The binder covers a helical face of Centromere protein S, along with the loop just before it and a nearby patch of another helix. This surface mixes aromatic side chains with small alanine and glycine residues and several charged groups.

Target sequence: MMEEEEGAEEQQRFSYRQRLKAAVHYTVGCLCEEVASDKEVQFSKQTIAAISEVTFRQCENFAKDLEMFARHAKRSTINTEDVKLLARRSNSLNTMSETGHRLECVRMASLWRPQF

Starting nanobody: EVQLVESGGGVVQPGGSLRLSCAASGFTFRKYILYWYRQAAGIERELIASIIPYDFTFYVDSVKGRFTISRDNSENTMYLQMNSLRAEDTGLYYCAKPKGPPGESFYFGPEDLDVWGQGTLVTVSS

Predicted starting complex, target first:
Amino acid sequence: MMEEEEGAEEQQRFSYRQRLKAAVHYTVGCLCEEVASDKEVQFSKQTIAAISEVTFRQCENFAKDLEMFARHAKRSTINTEDVKLLARRSNSLNTMSETGHRLECVRMASLWRPQF
Amino acid sequence: EVQLVESGGGVVQPGGSLRLSCAASGFTFRKYILYWYRQAAGIERELIASIIPYDFTFYVDSVKGRFTISRDNSENTMYLQMNSLRAEDTGLYYCAKPKGPPGESFYFGPEDLDVWGQGTLVTVSS
């Protein structure tokens, strides 16, 4: 693609990172709405934004850590053993017990790091 | 059945302001990510801004700080407040919604947008 055409394509869409951030904010907002309805409470826009920002940063950090574990093992792909190592670092993640959950974590990490 | 209708365009001097409206019907407005695009003559449509449910907003760098996108779910209307307008802001402004069910597209490109308004013309000239 020519530089002018690349500039035109860039003007037609947001960056991949911005799109991931939008997806997290949307998902957190929907989940907060479900909880609010279920518990008959409301979340402020600021609360939803704060949860979304923390969530996005945590997902980004987890994916980066999983990439580092794979790279240390001289692999180009993240696997479920990397997820087990990550889980040992956090008490809340230590409750993840099933291989299916670890495979799901590998899949989700690939969204943050699509070309590792 | 699904419609988006833009309004509020006009002629303004550089440094002026305009507020565009995008009236929506035929879909669950509050659940959709919505977009503003603009098109100058002879150029592809360019992304300006988007707003997702719960009023998170995104802007391209060229309008950041000058334009503000907002929505009123009770009136099914999205707005674009344009301040400090420049000659290069001249063009036809469109609103658009993505394909498919709400929340299934995280894509901000024009190929994922299935309903567009007719456009409202903004002319910035002395």
């Amino acid at each position: 693609m020519m530089e002018e055409e690349e500039g035109a394509e860039e003007q037609q869409r947001f960056s991949y990172r911005q799109r991931l951030k939008a997806a997290v904010h949307y998902t957190v907002g929907c989940l907060c709405e479900e909880v609010a309805s279920d518990k008959e409470v409301q979340f402020s826009k600021q609360t939803i934004a704060a949860i979304s920002e923390v969530t996005f940063r945590q997902c980004e950090n987890f994916a980066k850590d999983l990439e580092m574990f794979a790279r240390h093992a001289k692999r180009s792909t993240i696997n479920t053993e990397d997820v087990k190592l990550l889980a040992r670092r956090s008490n809340s993640l230590n409750t993840m017990s099933e291989t299916g959950h670890r495979l799901e974590c590998v899949r989700m990490a690939s969204l943050w790091r699509p070309q590792f | 059945e699904v419609q988006l209708v833009e309004s509020g365009g006009g002629v303004v001097q550089p440094g002026g302001s305009l507020r565009l409206s995008c009236a929506a019907s035929g879909f669950t407005f509050r659940k959709y990510i919505l977009y503003w695009y603009r098109q100058a003559a002879g150029i592809e449509r360019e992304l300006i801004a988007s707003i997702i449910p719960y009023d998170f907003t995104f802007y391209v760098d060229s309008v950041k700080g000058r334009f503000t996108i907002s929505r009123d779910n009770s009136e099914n209307t999205m707005y674009l407040q344009m301040n400090s307008l420049r000659a290069e802001d001249t063009g036809l402004y469109y609103c658009a919604k993505p394909k498919g069910p709400p929340g299934e597209s995280f894509y901000f490109g024009p190929e994922d947008l299935d309903v567009w308004g007719q456009g409202t013309l903004v002319t910035v000239s002395s």

All structures and binding outcomes here are predictions, with no affinity measurements to back them. Residues are numbered sequentially along each chain, not by an antibody scheme.

At the start, the binder's CDR2 loop stretches from target Phe14, past Ala22, His25 and Tyr26, to Glu33 and Ile48. CDR3 and the framework meet the target around Gln12 and Phe14, with CDR3 reaching on to Ala23. Salt bridges join binder Arg30 to target Glu33, and binder Asp55 to target Lys45. Each trial changes the parent, meaning the best binder so far, and is compared with it.

Trial 1 combines F56N and G109W. Phe56 in CDR2 rests against target His25, while Gly109 in CDR3 grazes target Gln12 and Arg13. The result is a large predicted loss, and the parent stays. The variant cannot be placed reliably on the target. Losing an aromatic ring and forcing tryptophan into a glycine site are both plausible causes.

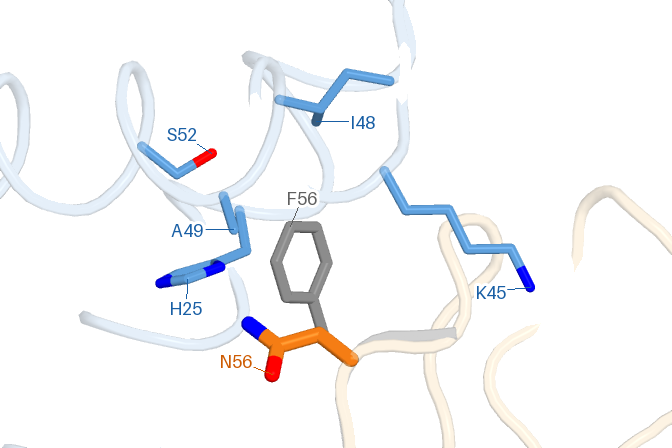
F56N is overlaid on the parent's pose near target His25, Lys45 and Ile48, with the old side chain gray, the new one orange and target residues blue. Dashes in these pictures mark polar contacts in a single prediction; only those that persist from model to model count as bonds in the text.

Trial 2 makes Y54F and F58I in CDR2. Tyr54 lies against target Gly29, Cys30 and Ile48 and hydrogen-bonds to Glu33; Phe58 touches target Phe14 and Ala22. The pair outperforms the parent in silico and is carried forward. Phe54 keeps the same neighbours, meeting Glu33 without the hydrogen bond, and Ile58 contacts target Phe14 and Gln18. The hydroxyl seems dispensable on this largely nonpolar patch, though neither change can be credited alone.

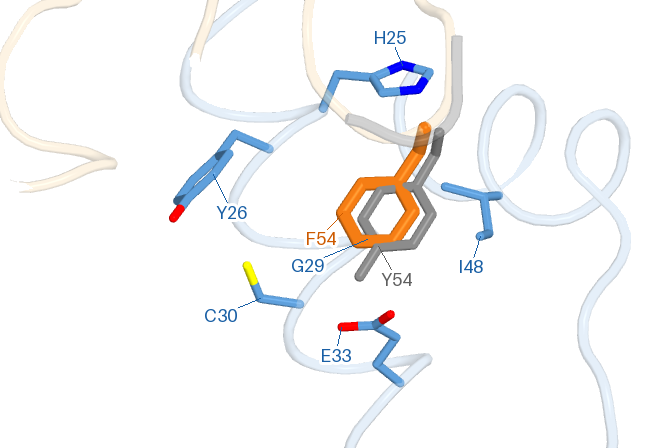
Y54F is shown among target Gly29, Cys30, Glu33 and Ile48.

Trial 3 tests F56Q, replacing a ring that now spans target Lys21, Ala22 and His25. The change is expected to reduce affinity and is dropped. Gln56 hydrogen-bonds to His25 but loses the other two partners, and binder Phe54 leaves target Cys30. A polar bond apparently cannot replace the broader packing, even with new contacts to target Tyr26 and Ala22 elsewhere.

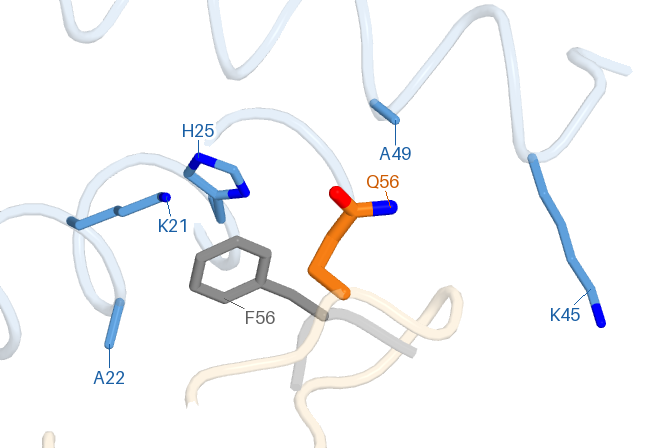
F56Q is shown beside target Lys21, Ala22 and His25.

Trial 4 pairs I58V with F108Q. Ile58 sits against target Phe14 and Gln18, and Phe108 in CDR3 only brushes target Arg13 and Arg19. The modelled interaction gets weaker, so neither is kept. Both new residues retain those partners, but binder Phe106 loses target Ala22 and Tyr26. The cost may lie in less hydrophobic bulk or in disturbed CDR3 packing.

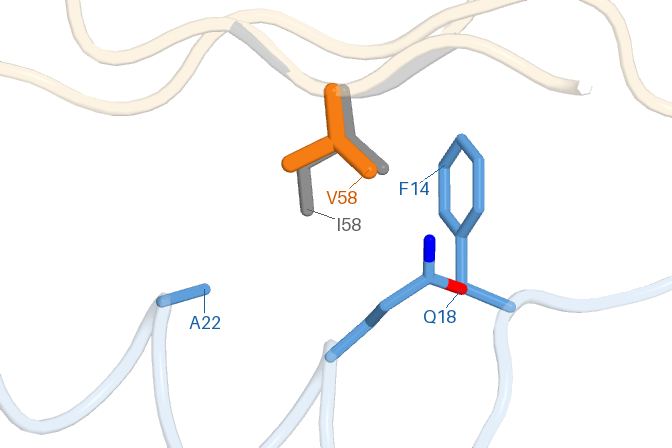
I58V appears with target Phe14, Gln18 and Ala22.

Trial 5 makes F56I, again at the ring covering target Lys21, Ala22 and His25. This variant underperforms in silico and is set aside. Ile56 reaches only His25, which suggests that hydrophobicity is not enough without a shape that fits the helix surface.

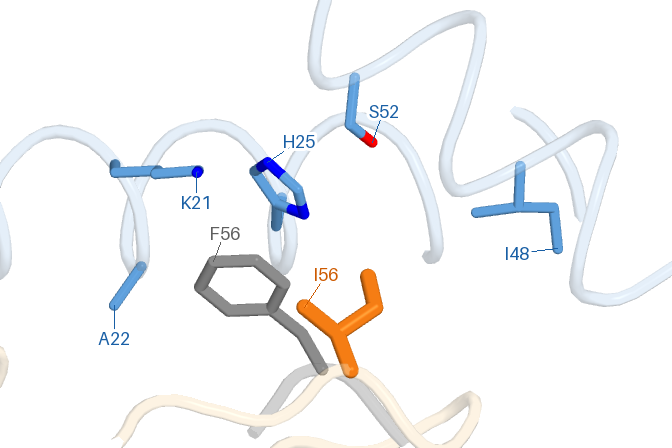
F56I is drawn near target Lys21, Ala22 and His25.

Trial 6 introduces P110R in CDR3, where Pro110 leans on target Gln12. It brings a predicted gain and joins the parent. Arg110 has no consistent target partner. The binder shifts, and its framework residues Tyr37, Glu44 and Leu47 give up hydrogen bonds to target Gln11 and Gln12. These contacts do not explain the gain; a change in loop shape or overall charge might contribute.

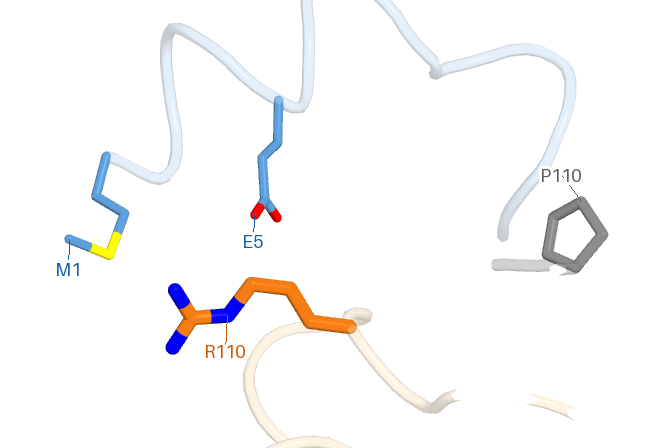
P110R is shown with target Met1 and Glu5, with the old binder overlaid on the new pose.

Trial 7 combines I52L and F56I in CDR2. Ile52 touches target Ala22 and Tyr26, next to the contacts of Phe56 with target Lys21, Ala22 and His25. Together the changes are expected to hurt, and the parent stands. Leu52 keeps only Ala22, Ile56 keeps only His25, and binder Phe54 loses a backbone hydrogen bond with His25. F56I is already unfavorable alone, so the part played by Leu52 is unclear.

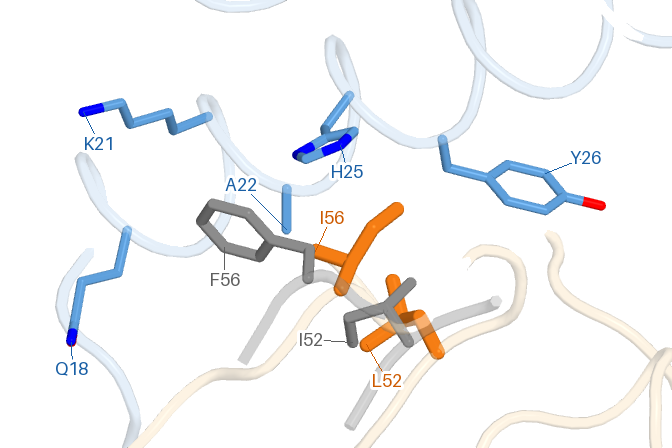
F56I and I52L appear beside target Lys21, Ala22, His25 and Tyr26.

Trial 8 makes F54M and F56V. Besides its backbone bond with target His25, Phe54 contacts target Tyr26, Gly29, Cys30, Glu33 and Ile48, while Phe56 covers target Lys21, Ala22 and His25. The modelled interaction gets much weaker, and both changes are discarded. No dependable pose emerges. Flexible methionine and short valine may be unable to supply the flat surface of two rings.

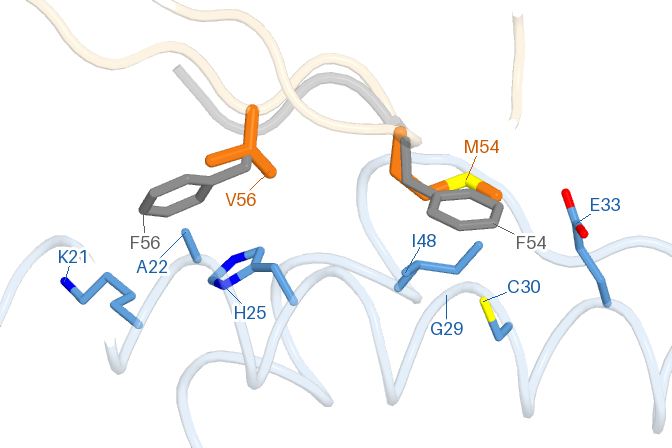
F54M and F56V are shown with target Ala22, His25, Gly29, Glu33 and Ile48.

Trial 9 tries S50T with F56P. Ser50 in CDR2 touches target Phe14, and Phe56 lies across target Lys21, Ala22 and His25. Predicted binding is essentially unchanged, so the parent remains. Thr50 stays on Phe14, and Pro56 holds both Ala22 and His25; binder Ile58 gains Ala22 as Ile52 loses it. An aromatic residue at 56 is therefore not essential in this pairing. Proline's contact with Ala22 may matter, or Thr50 may offset a loss.

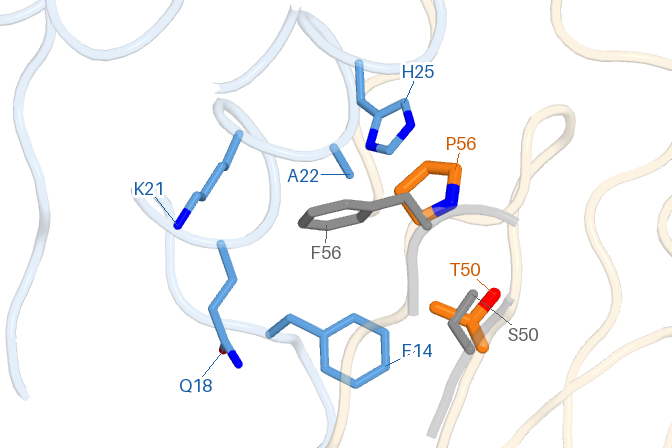
F56P and S50T are drawn with target Phe14, Ala22 and His25.

Trial 10 joins P53A to R110T. Pro53 in CDR2 rests on target Tyr26, whereas Arg110 has no regular partner. The outcome is a predicted loss, and neither change is retained. Ala53 still meets Tyr26, Thr110 remains unengaged, and binder Tyr35 gains target Phe14. The contacts offer no explanation, although proline's rigidity or arginine's charge could be missed.

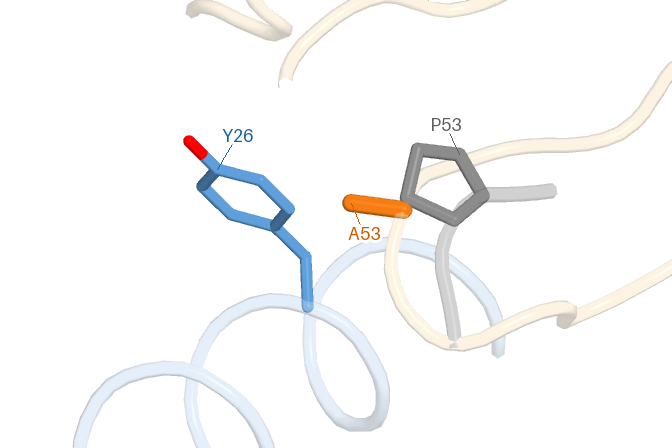
P53A is shown next to target Tyr26.

Trial 11 makes F54H, D55T and P102E. Phe54 occupies the patch around target Gly29, Cys30 and Ile48, Asp55 pairs with target Lys45, and Pro102 in CDR3 lies on target Tyr26. The set is expected to reduce affinity sharply and is rejected. His54 retains only target Gly29 and Glu33, Thr55 touches Lys45 without a salt bridge, and Glu102 scarcely reaches Tyr26. Lost packing and lost charge pairing probably both contribute, in unknown shares.

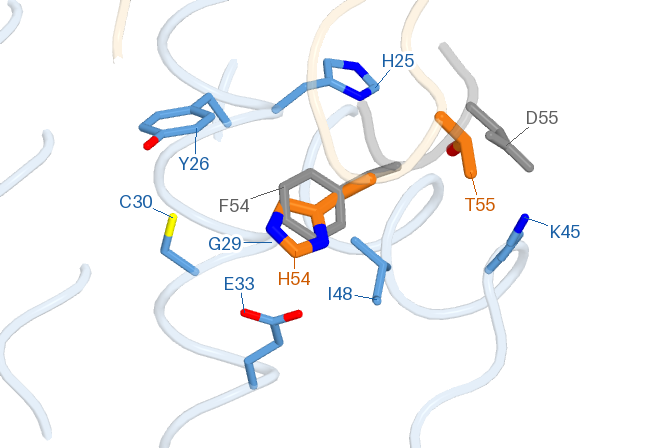
F54H and D55T appear among target Gly29, Glu33, Lys45 and Ile48.

Trial 12 changes CDR3 with P102Y and Y107F. Pro102 contacts target Tyr26, and Tyr107 contacts target Ala23. The variant runs about level with the parent in silico and is not adopted. Tyr102 keeps Tyr26 and hydrogen-bonds to the Ala23 backbone. Phe107 meets target Tyr16, Arg19 and Leu20, with a backbone hydrogen bond to Arg19. Added contacts evidently need not strengthen predicted binding.

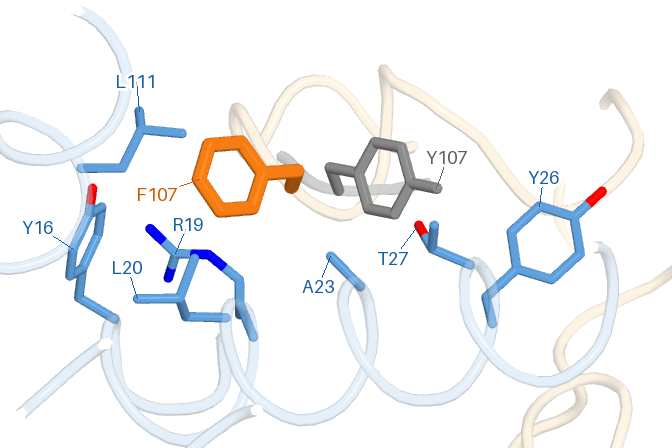
Y107F is shown with target Tyr16, Arg19, Leu20 and Ala23.

Trial 13 combines I52L, F56Q and R110D. Ile52 touches target Ala22 and Tyr26, Phe56 spans target Lys21, Ala22 and His25, and Arg110 makes no lasting contact. A large predicted loss leaves the parent in place. In a shifted pose, Leu52 meets Ala22 and His25, Gln56 meets only His25, and Asp110 finds no steady partner. F56Q probably explains part of the loss, and the charge reversal or Leu52 may add to it.

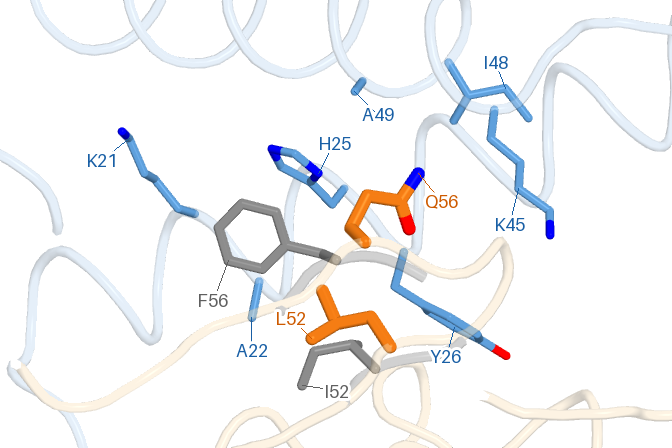
F56Q and I52L are drawn beside target Lys21, Ala22, His25 and Tyr26.

Trial 14 tests F56A, replacing the ring on target Lys21, Ala22 and His25. The change is expected to hurt and is not kept. Ala56 touches only His25, and binder Pro102 loses target Tyr26. Like glutamine and isoleucine, but unlike proline, alanine misses Ala22, which supports the idea that this reach matters.

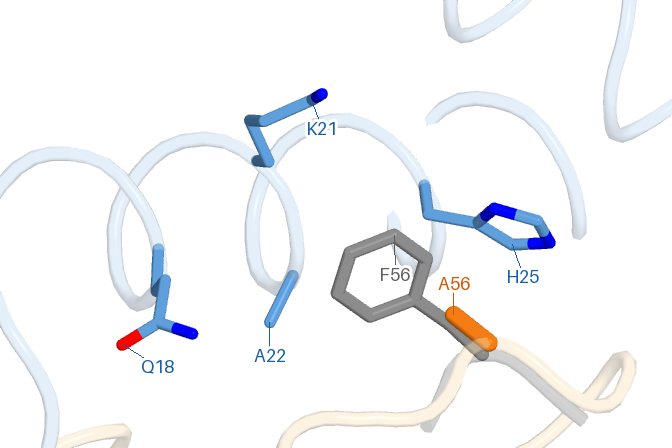
F56A appears with target Gln18, Lys21, Ala22 and His25.

Trial 15 makes I58L, F106L and F108Y. Ile58 contacts target Phe14 and Gln18; in CDR3, Phe106 rests on target Ala23 and Phe108 skims target Arg19. The combination is expected to enhance affinity and becomes the parent. The binder shifts, with Leu58 adding target Arg19 and Ala22, and Leu106 adding target Ala22 and Tyr26. Tyr108 has no persistent contact. The leucines may fit more closely around the small alanines, but no single change is isolated.

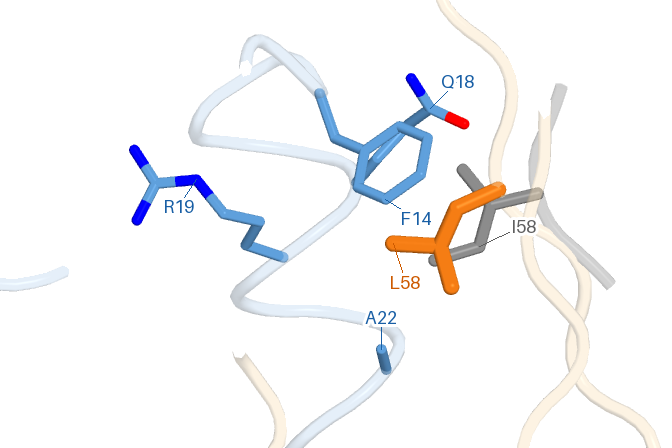
I58L is shown against target Phe14, Gln18, Arg19 and Ala22.

The best design overall comes from trial 15 and carries Y54F, F58L, F106L, F108Y and P110R. It shows a large predicted gain over the start, with moderate confidence in the modelled interface.

Final sequence: EVQLVESGGGVVQPGGSLRLSCAASGFTFRKYILYWYRQAAGIERELIASIIPFDFTLYVDSVKGRFTISRDNSENTMYLQMNSLRAEDTGLYYCAKPKGPPGESLYYGREDLDVWGQGTLVTVSS

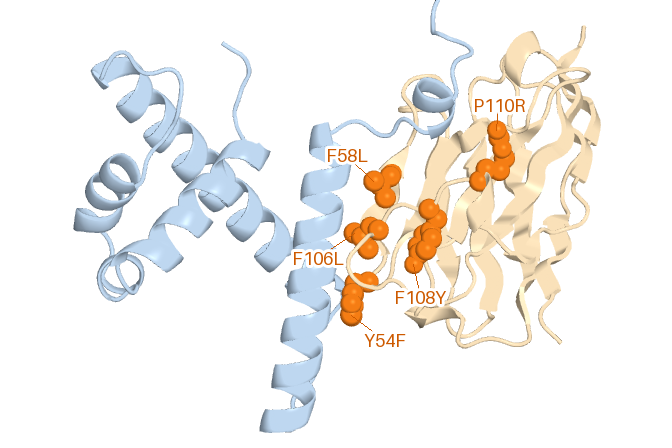
The whole final complex has the target in pale blue and the binder in pale orange, with side chains that differ from the start as orange spheres.

The predictions favor a binder that lays well-fitted nonpolar side chains along the target helix, mainly through CDR2. Phenylalanine suits binder position 54, over target Gly29, Cys30 and Ile48. Position 56 fares best when it reaches both target Ala22 and His25, as phenylalanine does, and as proline does alongside S50T. Leucines at 58 and 106, favored as a set with Tyr108, cover the surface from target Phe14 to Tyr26. The best design also retains binder Ile52 on target Ala22, binder Pro53 and Pro102 on target Tyr26, and the salt bridges from binder Arg30 and Asp55, though none is tested alone. Arginine is preferred at 110 despite lacking a steady partner.

The predictions argue against glutamine, isoleucine or alanine at 56, against replacing the rings at 54 and 56 together, and against the combined polar changes at 54, 55 and 102. On this surface they tend to favor close nonpolar fit over additional hydrogen bonds.